The target is the small subunit of nitrite reductase (NADH): MENNWIAIGHIDDIPLRGARCVKTPQGKIAVFRTAENEVFAIEDHCPHKGGPLSQGIVHGKAVTCPLHNWVISLESGKALGADEGAVATIDIRNEAGALSIRLTHQMMAAAE

The starting binder is a nanobody: QVQLVESGGGLVQAGGSLRLSCAASGFTFSVWRMEWYRQAPGKEREGVADISPDGHGTRYADSVKGRFTISRDNAKNTVYLQMNSLKPEDTAVYYCNVNIVSGDWELNTYWGQGTQVTVSA

Here is the predicted structure of the unmutated complex.
Amino acid sequence: MENNWIAIGHIDDIPLRGARCVKTPQGKIAVFRTAENEVFAIEDHCPHKGGPLSQGIVHGKAVTCPLHNWVISLESGKALGADEGAVATIDIRNEAGALSIRLTHQMMAAAE
Amino acid sequence: QVQLVESGGGLVQAGGSLRLSCAASGFTFSVWRMEWYRQAPGKEREGVADISPDGHGTRYADSVKGRFTISRDNAKNTVYLQMNSLKPEDTAVYYCNVNIVSGDWELNTYWGQGTQVTVSA
Repeated sequence: MENNWIAIGHIDDIPLRGARCVKTPQGKIAVFRTAENEVFAIEDHCPHKGGPLSQGIVHGKAVTCPLHNWVISLESGKALGADEGAVATIDIRNEAGALSIRLTHQMMAAAE
Repeated sequence: QVQLVESGGGLVQAGGSLRLSCAASGFTFSVWRMEWYRQAPGKEREGVADISPDGHGTRYADSVKGRFTISRDNAKNTVYLQMNSLKPEDTAVYYCNVNIVSGDWELNTYWGQGTQVTVSA
């Protein structure tokens, strides 16, 4: 089992059908909370022109990018329908409301 | 202020042992994963080992498995790296590292100054 989990906060810190970002030196990670209290973490960078997915509309297990209305699966990070593209997903777990993400050494180590 | 101070480096012959320490202050040590990295001259910094907050989950780079042991003492705010069966290729500056996520959901990365380990043939 991987043991590189980093505690980030609590699910109550995320609005229902909304997101909250983890700010890192390498960029933002959007953490989404669905109406069913499921959580998903993806890069906050829409495949189409980099729009901030964290500001998008969450519906079901998807988010609609605010810039050009691309629909991105929160589970896979892939664009749905006729659109093409993907964002990286980040492993996240919810233990009784306590949230943790799993970052690789590459994502946490500062570039020299 | 987060502060990490490594110690215990030095010159040792191949096959020898060293124990590195990293004294931590300025944060709640027991809730964060601690990591060791190393950087040899002219090379990129690479991960060596890490340890979970409670001390029971450990992970090692393949190049050091079976020779190095990471441990921590949460009462002393200190993480250790026991290095056995040292090889010349272990020569590097060794760094202690912690990634802390603030209540503001901001990830900050902190490094110590490093301690030099030199393994002679």

The site centres on two stretches of target strand, around I8 and from R20 to T24, which meet the binder's CDR3 loop. CDR1, CDR2 and the framework reach target N3 and N4 near one end of the chain and H105, A109 and E112 near the other. Numbering runs sequentially along each chain, with no antibody scheme. All structures and binding outcomes here are computed from models, and none is measured. Every swap is in the binder and is carried forward only if its trial beats the best design so far, initially the starting nanobody.

Trial 1 makes D50S and W105E. Binder D50, in CDR2, hydrogen-bonds to target H105. Binder W105, in CDR3, lies among target I8, G9, D13, I14, R20, C21, V22 and V31, and hydrogen-bonds to the backbones of target I8 and K23. The pair is expected to weaken binding. No reliable complex emerges, plausibly because a charged glutamate suits this largely nonpolar pocket poorly, though the serine may contribute.

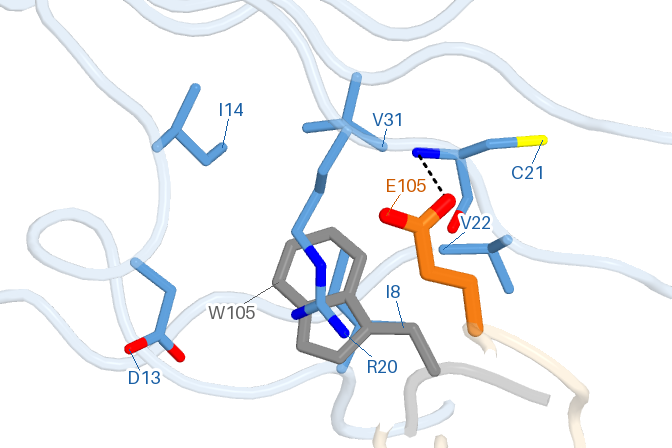
W105E beside target I8, I14, V22 and V31, with the old side chain gray, the new one orange and target residues blue. Each close-up shows one of several predicted models, with close polar atoms joined by dashes; the discussion ignores those that don't recur across predictions.

Trial 2 combines V101L with W105D. In CDR3, the valine rests against target I8, which also lines the tryptophan's pocket. Predicted affinity goes down, and the model cannot place the binder with confidence. Aspartate probably leaves the pocket underfilled while bringing a charge close to target D13. The leucine's effect cannot be separated.

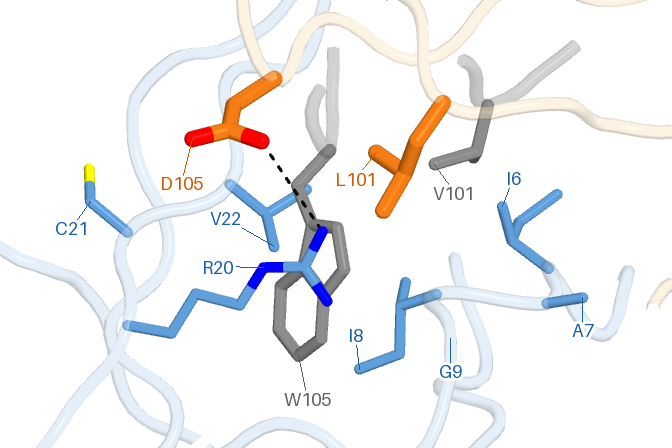
W105D and V101L with target I6, I8, R20 and V22.

Trial 3 tests V101P alone, again replacing the contact with target I8. Modelled affinity is diminished relative to the best design so far, with no dependable pose. Proline restricts the backbone and lacks an amide hydrogen, so it may distort the loop leading to binder W105.

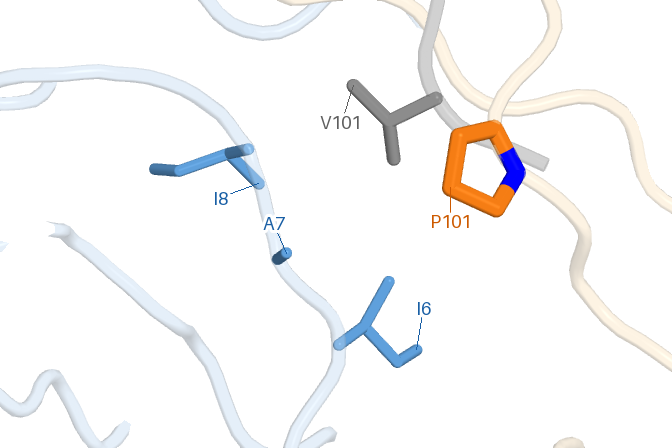
V101P with target I6, A7 and I8.

Trial 4 makes three CDR3 swaps, N99D, L107T and T109I. The asparagine touches target M108, and the threonine hydrogen-bonds to that residue's backbone. The leucine leans on target T24 and pairs backbone to backbone with target K23. Should these swaps be adopted, the target is predicted to be held more weakly. The pose becomes uncertain. A charge beside methionine, a smaller side chain at binder 107 and a lost hydroxyl are all possible causes.

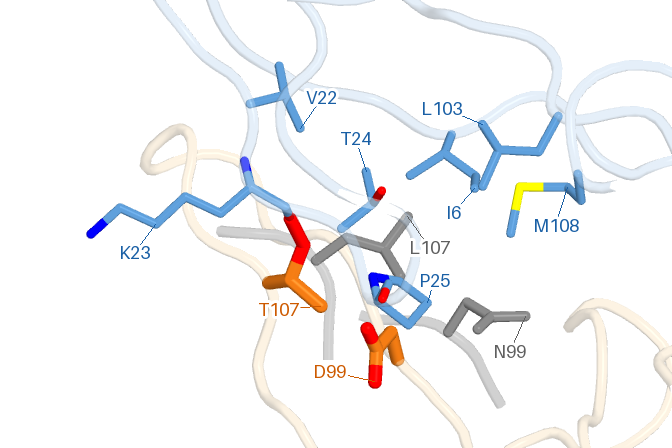
L107T and N99D with target I6, K23, T24 and M108.

Trial 5 introduces N99K, W105E and L107E, replacing residues that touch target M108, the pocket by target I8, and target T24, respectively. The predicted advantage goes to the best design so far, and the variant finds no settled position. All three new side chains are charged, and stripping their water against mostly nonpolar surfaces is likely to be costly.

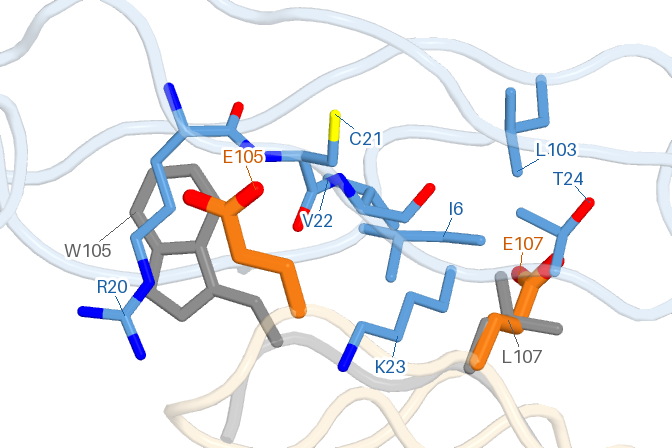
W105E and L107E, laid onto the earlier design's pose, with target R20, V22, K23 and T24.

Trial 6 brings together D104G, W105F and L107F. Binder D104 only grazes target R20, while the tryptophan and leucine sit along the target strand that carries K23. These swaps are expected to weaken binding, and no trustworthy complex forms. Nonpolar character alone may be insufficient: phenylalanine lacks tryptophan's ring NH and differs in shape from leucine. The glycine could also loosen the loop.

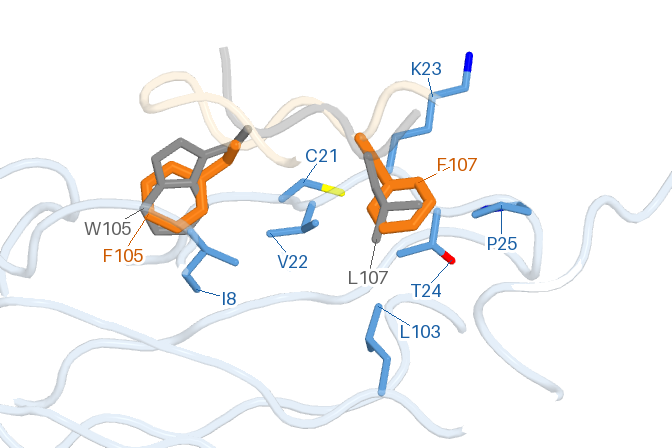
W105F and L107F with target I8, V22, K23 and T24.

Trial 7 makes S30R, D104T and T109S. Binder S30, in CDR1, has no lasting target contact, D104 brushes target R20, and T109 bonds to the backbone of target M108. Computed affinity falls, and the docking is unreliable. The contacts do not explain this, since two positions are peripheral and serine keeps a hydroxyl.

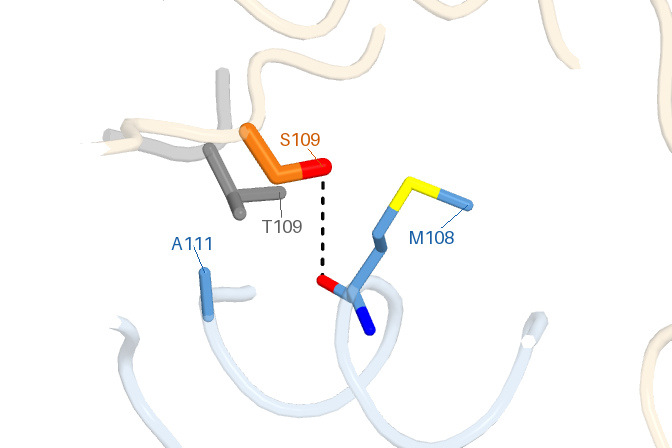
T109S with target M108 and A111.

Trial 8 pairs W105V with L107E, changing the occupant of the pocket by target I8 and the neighbour of target T24. Predicted affinity is lower than for the best design so far, without a credible pose. Valine is probably too small to stand in for an indole ring, and glutamate removes a nonpolar contact nearby.

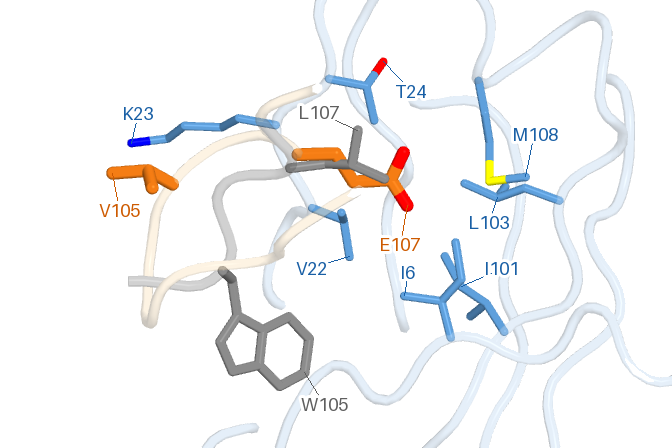
W105V and L107E, laid onto the earlier design's pose, with target I6, V22, K23 and T24.

Trial 9 makes D50I and V101F, replacing the hydrogen-bond partner of target H105 and the valine against target I8. With these swaps, the target is predicted to be held less tightly. The model settles on no clear arrangement. Isoleucine cannot supply the side-chain hydrogen bond, and phenylalanine may crowd a space that suits valine.

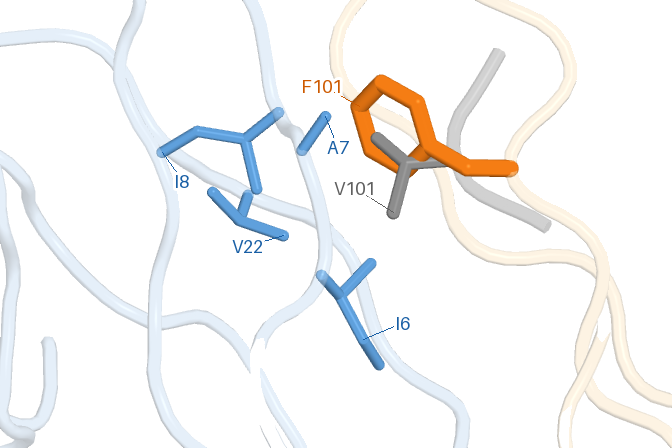
V101F with target I6, A7, I8 and V22.

Trial 10 isolates L107S, at the residue that touches target T24 and pairs with the backbone of target K23. The binding prediction favors the best design so far, and the variant has no reliable pose. Serine can make the same backbone bonds in principle, which suggests that the leucine side chain helps hold that pairing in place.

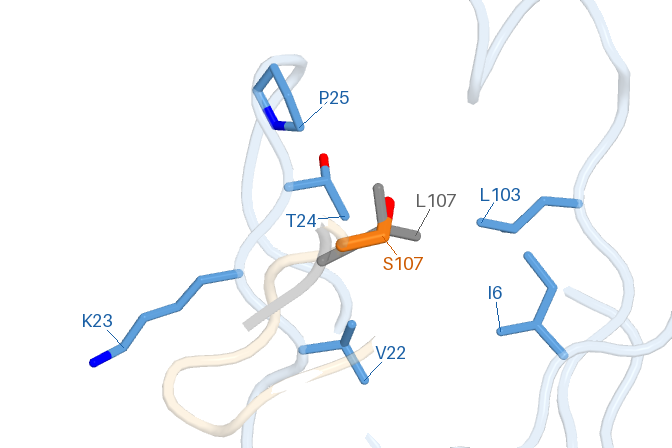
L107S, laid onto the earlier design's pose, with target V22, K23, T24 and L103.

Trial 11 tests W105G, removing the side chain that sits among target I8, I14, V22 and V31. The swap is expected to weaken binding. The complex is no longer well defined, and with nothing else changed, this points to the tryptophan as an anchor. Glycine would both empty the pocket and make the loop more flexible.

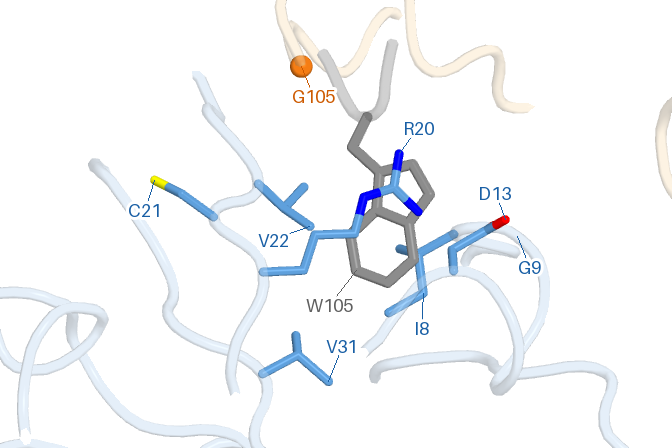
W105G with target I8, D13, R20, V22 and V31.

Trial 12 combines N99D, D104E and L107Q, at residues that touch target M108, skim target R20 and rest on target T24, respectively. Modelled affinity drops, with no convincing pose. Another polar replacement for the leucine is a plausible cause, although the other swaps may share responsibility. The starting nanobody remains the best design so far.

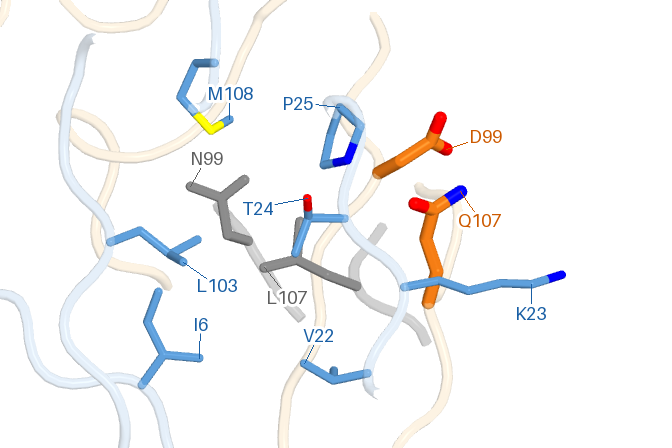
L107Q and N99D with target V22, K23, T24 and M108.

Trial 13 makes N99I, G103E and T109Y, all in CDR3. The asparagine and threonine both meet target M108, and the glycine lightly touches target R20. Predicted affinity improves over the best design so far, and all three swaps are carried forward.

Binder I99 keeps the contact with target M108, and binder E103 makes a backbone hydrogen bond to target R20. Binder Y109 gives up threonine's hydrogen bond but spreads across target P25, M108 and A111. Elsewhere in the binder, Y37 reaches target M108, L107 reaches target V22, and R59 bonds to target N4. Better nonpolar cover around the methionine is a likely reason, though no single swap can take the credit.

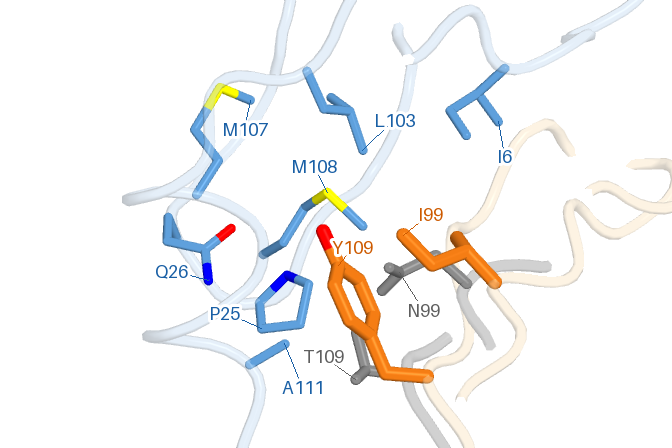
T109Y and N99I with target I6, P25, M108 and A111.

Trial 14 introduces G47I, L107W and Y109F. The framework glycine just reaches target M1 and H105. The leucine now touches target V22, T24 and L103 while pairing with K23, and the tyrosine covers target P25, M108 and A111. Should this set be adopted, the target is predicted to be held far more weakly. No dependable complex remains. Tryptophan may be too bulky for the leucine's place, but this trial cannot separate the three swaps.

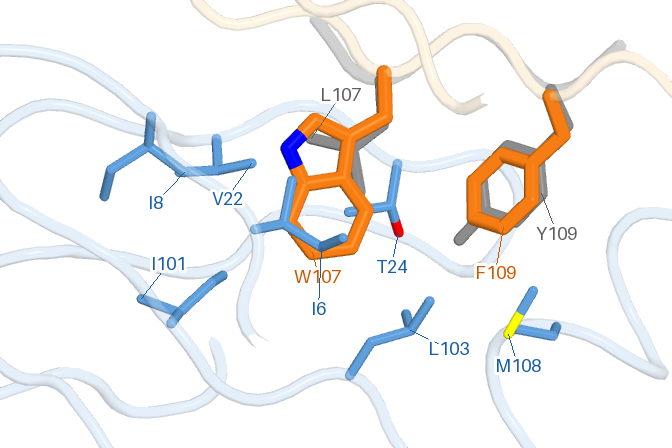
L107W and Y109F with target V22, T24, L103 and M108.

Trial 15 takes Y109F alone, removing the hydroxyl from the ring against target P25, M108 and A111. In predicted binding, the advantage goes to the variant, which becomes the best design so far. The ring keeps those neighbours and adds target L103, while binder D50 gains a hydrogen bond to target N4 and binder R59 settles against the same residue. This nonpolar patch seems to prefer a ring with no polar group to bury. The previous trial's loss therefore probably arose from G47I, L107W or both.

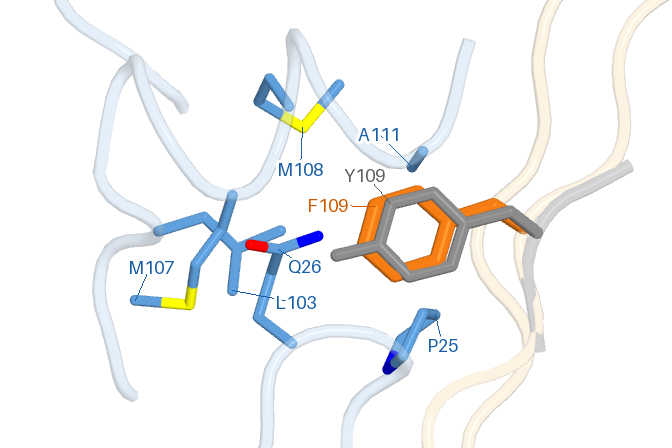
Y109F with target P25, L103, M108 and A111.

Trial 16 revisits L107S in this new setting, where the leucine touches target V22 and T24 and still pairs with K23. The swap is expected to weaken binding greatly, and the pose is again unresolved. The changes gained nearby evidently do not make up for losing the leucine.

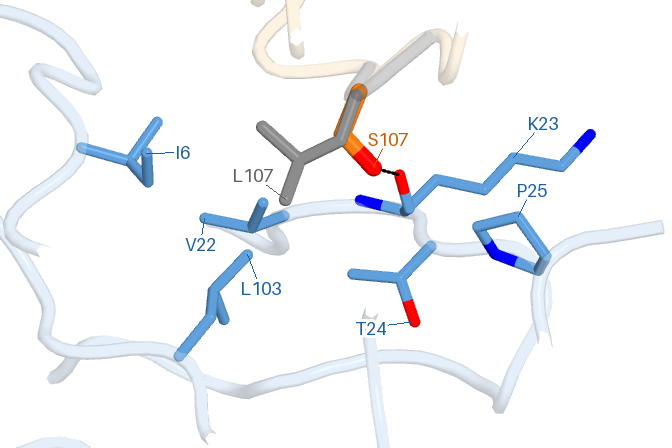
L107S with target V22, K23, T24 and L103.

Trial 17 pairs G47L with E106L. The glycine scarcely meets target M1, and the CDR3 glutamate lies against target K23. Computed affinity goes up, and both swaps are kept. Binder L47 now rests on target M1, and L106 preserves the contact with target K23. Binder D50 fits closer against target N4, while E103 loses its bond to target R20. The added contact with methionine may help, and lysine's hydrocarbon stem can suit leucine, but neither effect is isolated.

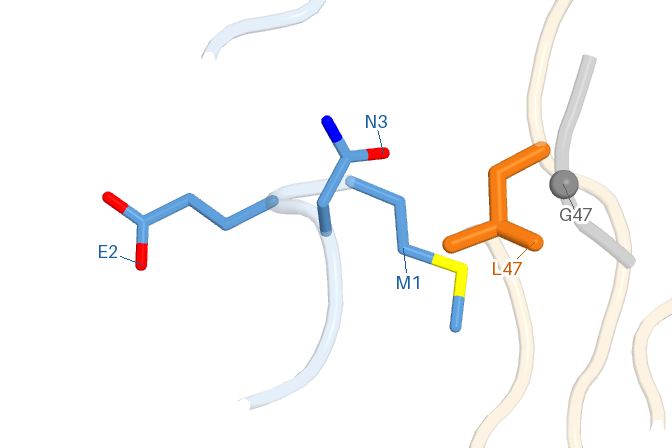
G47L with target M1, E2 and N3.

Trial 18 makes V48L and L106V. The framework valine has only a glancing contact with target M1, and the leucine lies on target K23. Predicted affinity improves on the best design so far, so both swaps stay. Each new residue keeps much the same contact, and binder E103 regains its backbone bond to target R20. Valine favors extended backbones and may steady the pairing on either side of it, but the contacts alone say little about the gain.

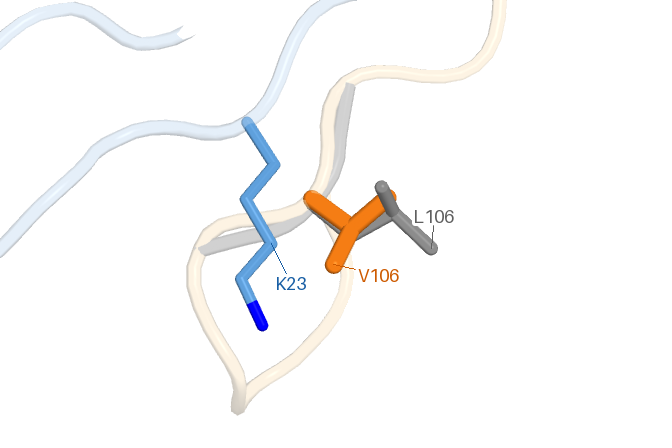
L106V with target K23.

Trial 19 combines L48V, W105F and L107F. Binder L48 grazes target M1, W105 fills the pocket by target I8, and L107 touches target V22 and T24. With these swaps, the target is predicted to be held much more weakly, and no reliable pose is found. Earlier designs dock with valine at binder 48, so suspicion falls on the two phenylalanines, which also appear together in trial 6.

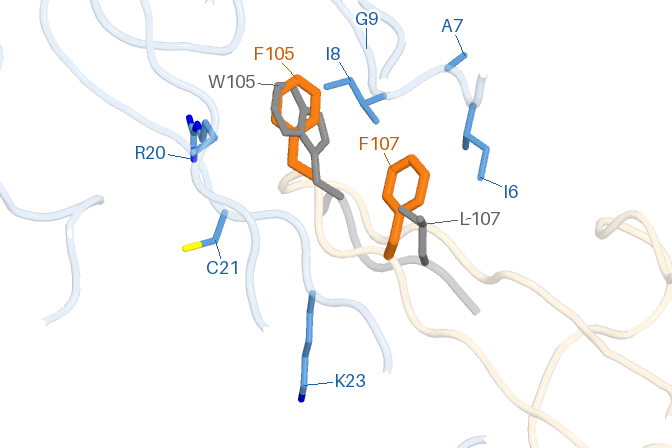
W105F and L107F with target I8, R20, C21 and K23.

The best design overall comes from trial 18. It carries G47L, V48L, N99I, G103E, E106V and T109F, has a confidently modelled interface, and is predicted to bind far better than the starting nanobody.

Its sequence is: QVQLVESGGGLVQAGGSLRLSCAASGFTFSVWRMEWYRQAPGKERELLADISPDGHGTRYADSVKGRFTISRDNAKNTVYLQMNSLKPEDTAVYYCNVIIVSEDWVLNFYWGQGTQVTVSA

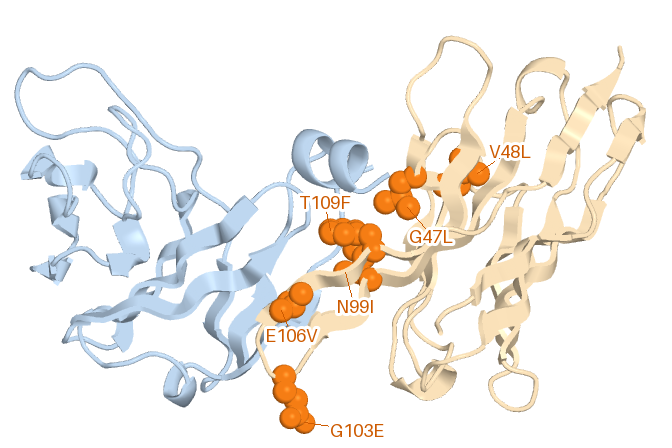
The final complex, with the target pale blue, the binder pale orange and side chains that differ from the start shown as orange spheres.

For this target, the predictions favor a CDR3 that pairs with the backbone of target K23 through binder W105 and L107. The tryptophan fills the pocket around target I8, I14, V22 and V31, and the leucine covers target V22 and T24. Between them, a nonpolar residue such as valine at binder 106 can lie along the lysine. The patch around target P25, L103, M108 and A111 favors phenylalanine over tyrosine at binder 109, with isoleucine at binder 99 meeting target I6 and M108.

At the edges, the favored design places binder L47 against target M1, keeps binder R33, D50 and R59 around target N4, and retains the salt bridge from binder R45 to target E112, though the individual worth of these contacts is untested. The predictions argue against proline at binder 101 and, above all, against replacing binder W105 or L107. Every variant that alters either one, whether with a small, charged or aromatic residue, loses its defined pose, although only W105G and L107S are tested alone.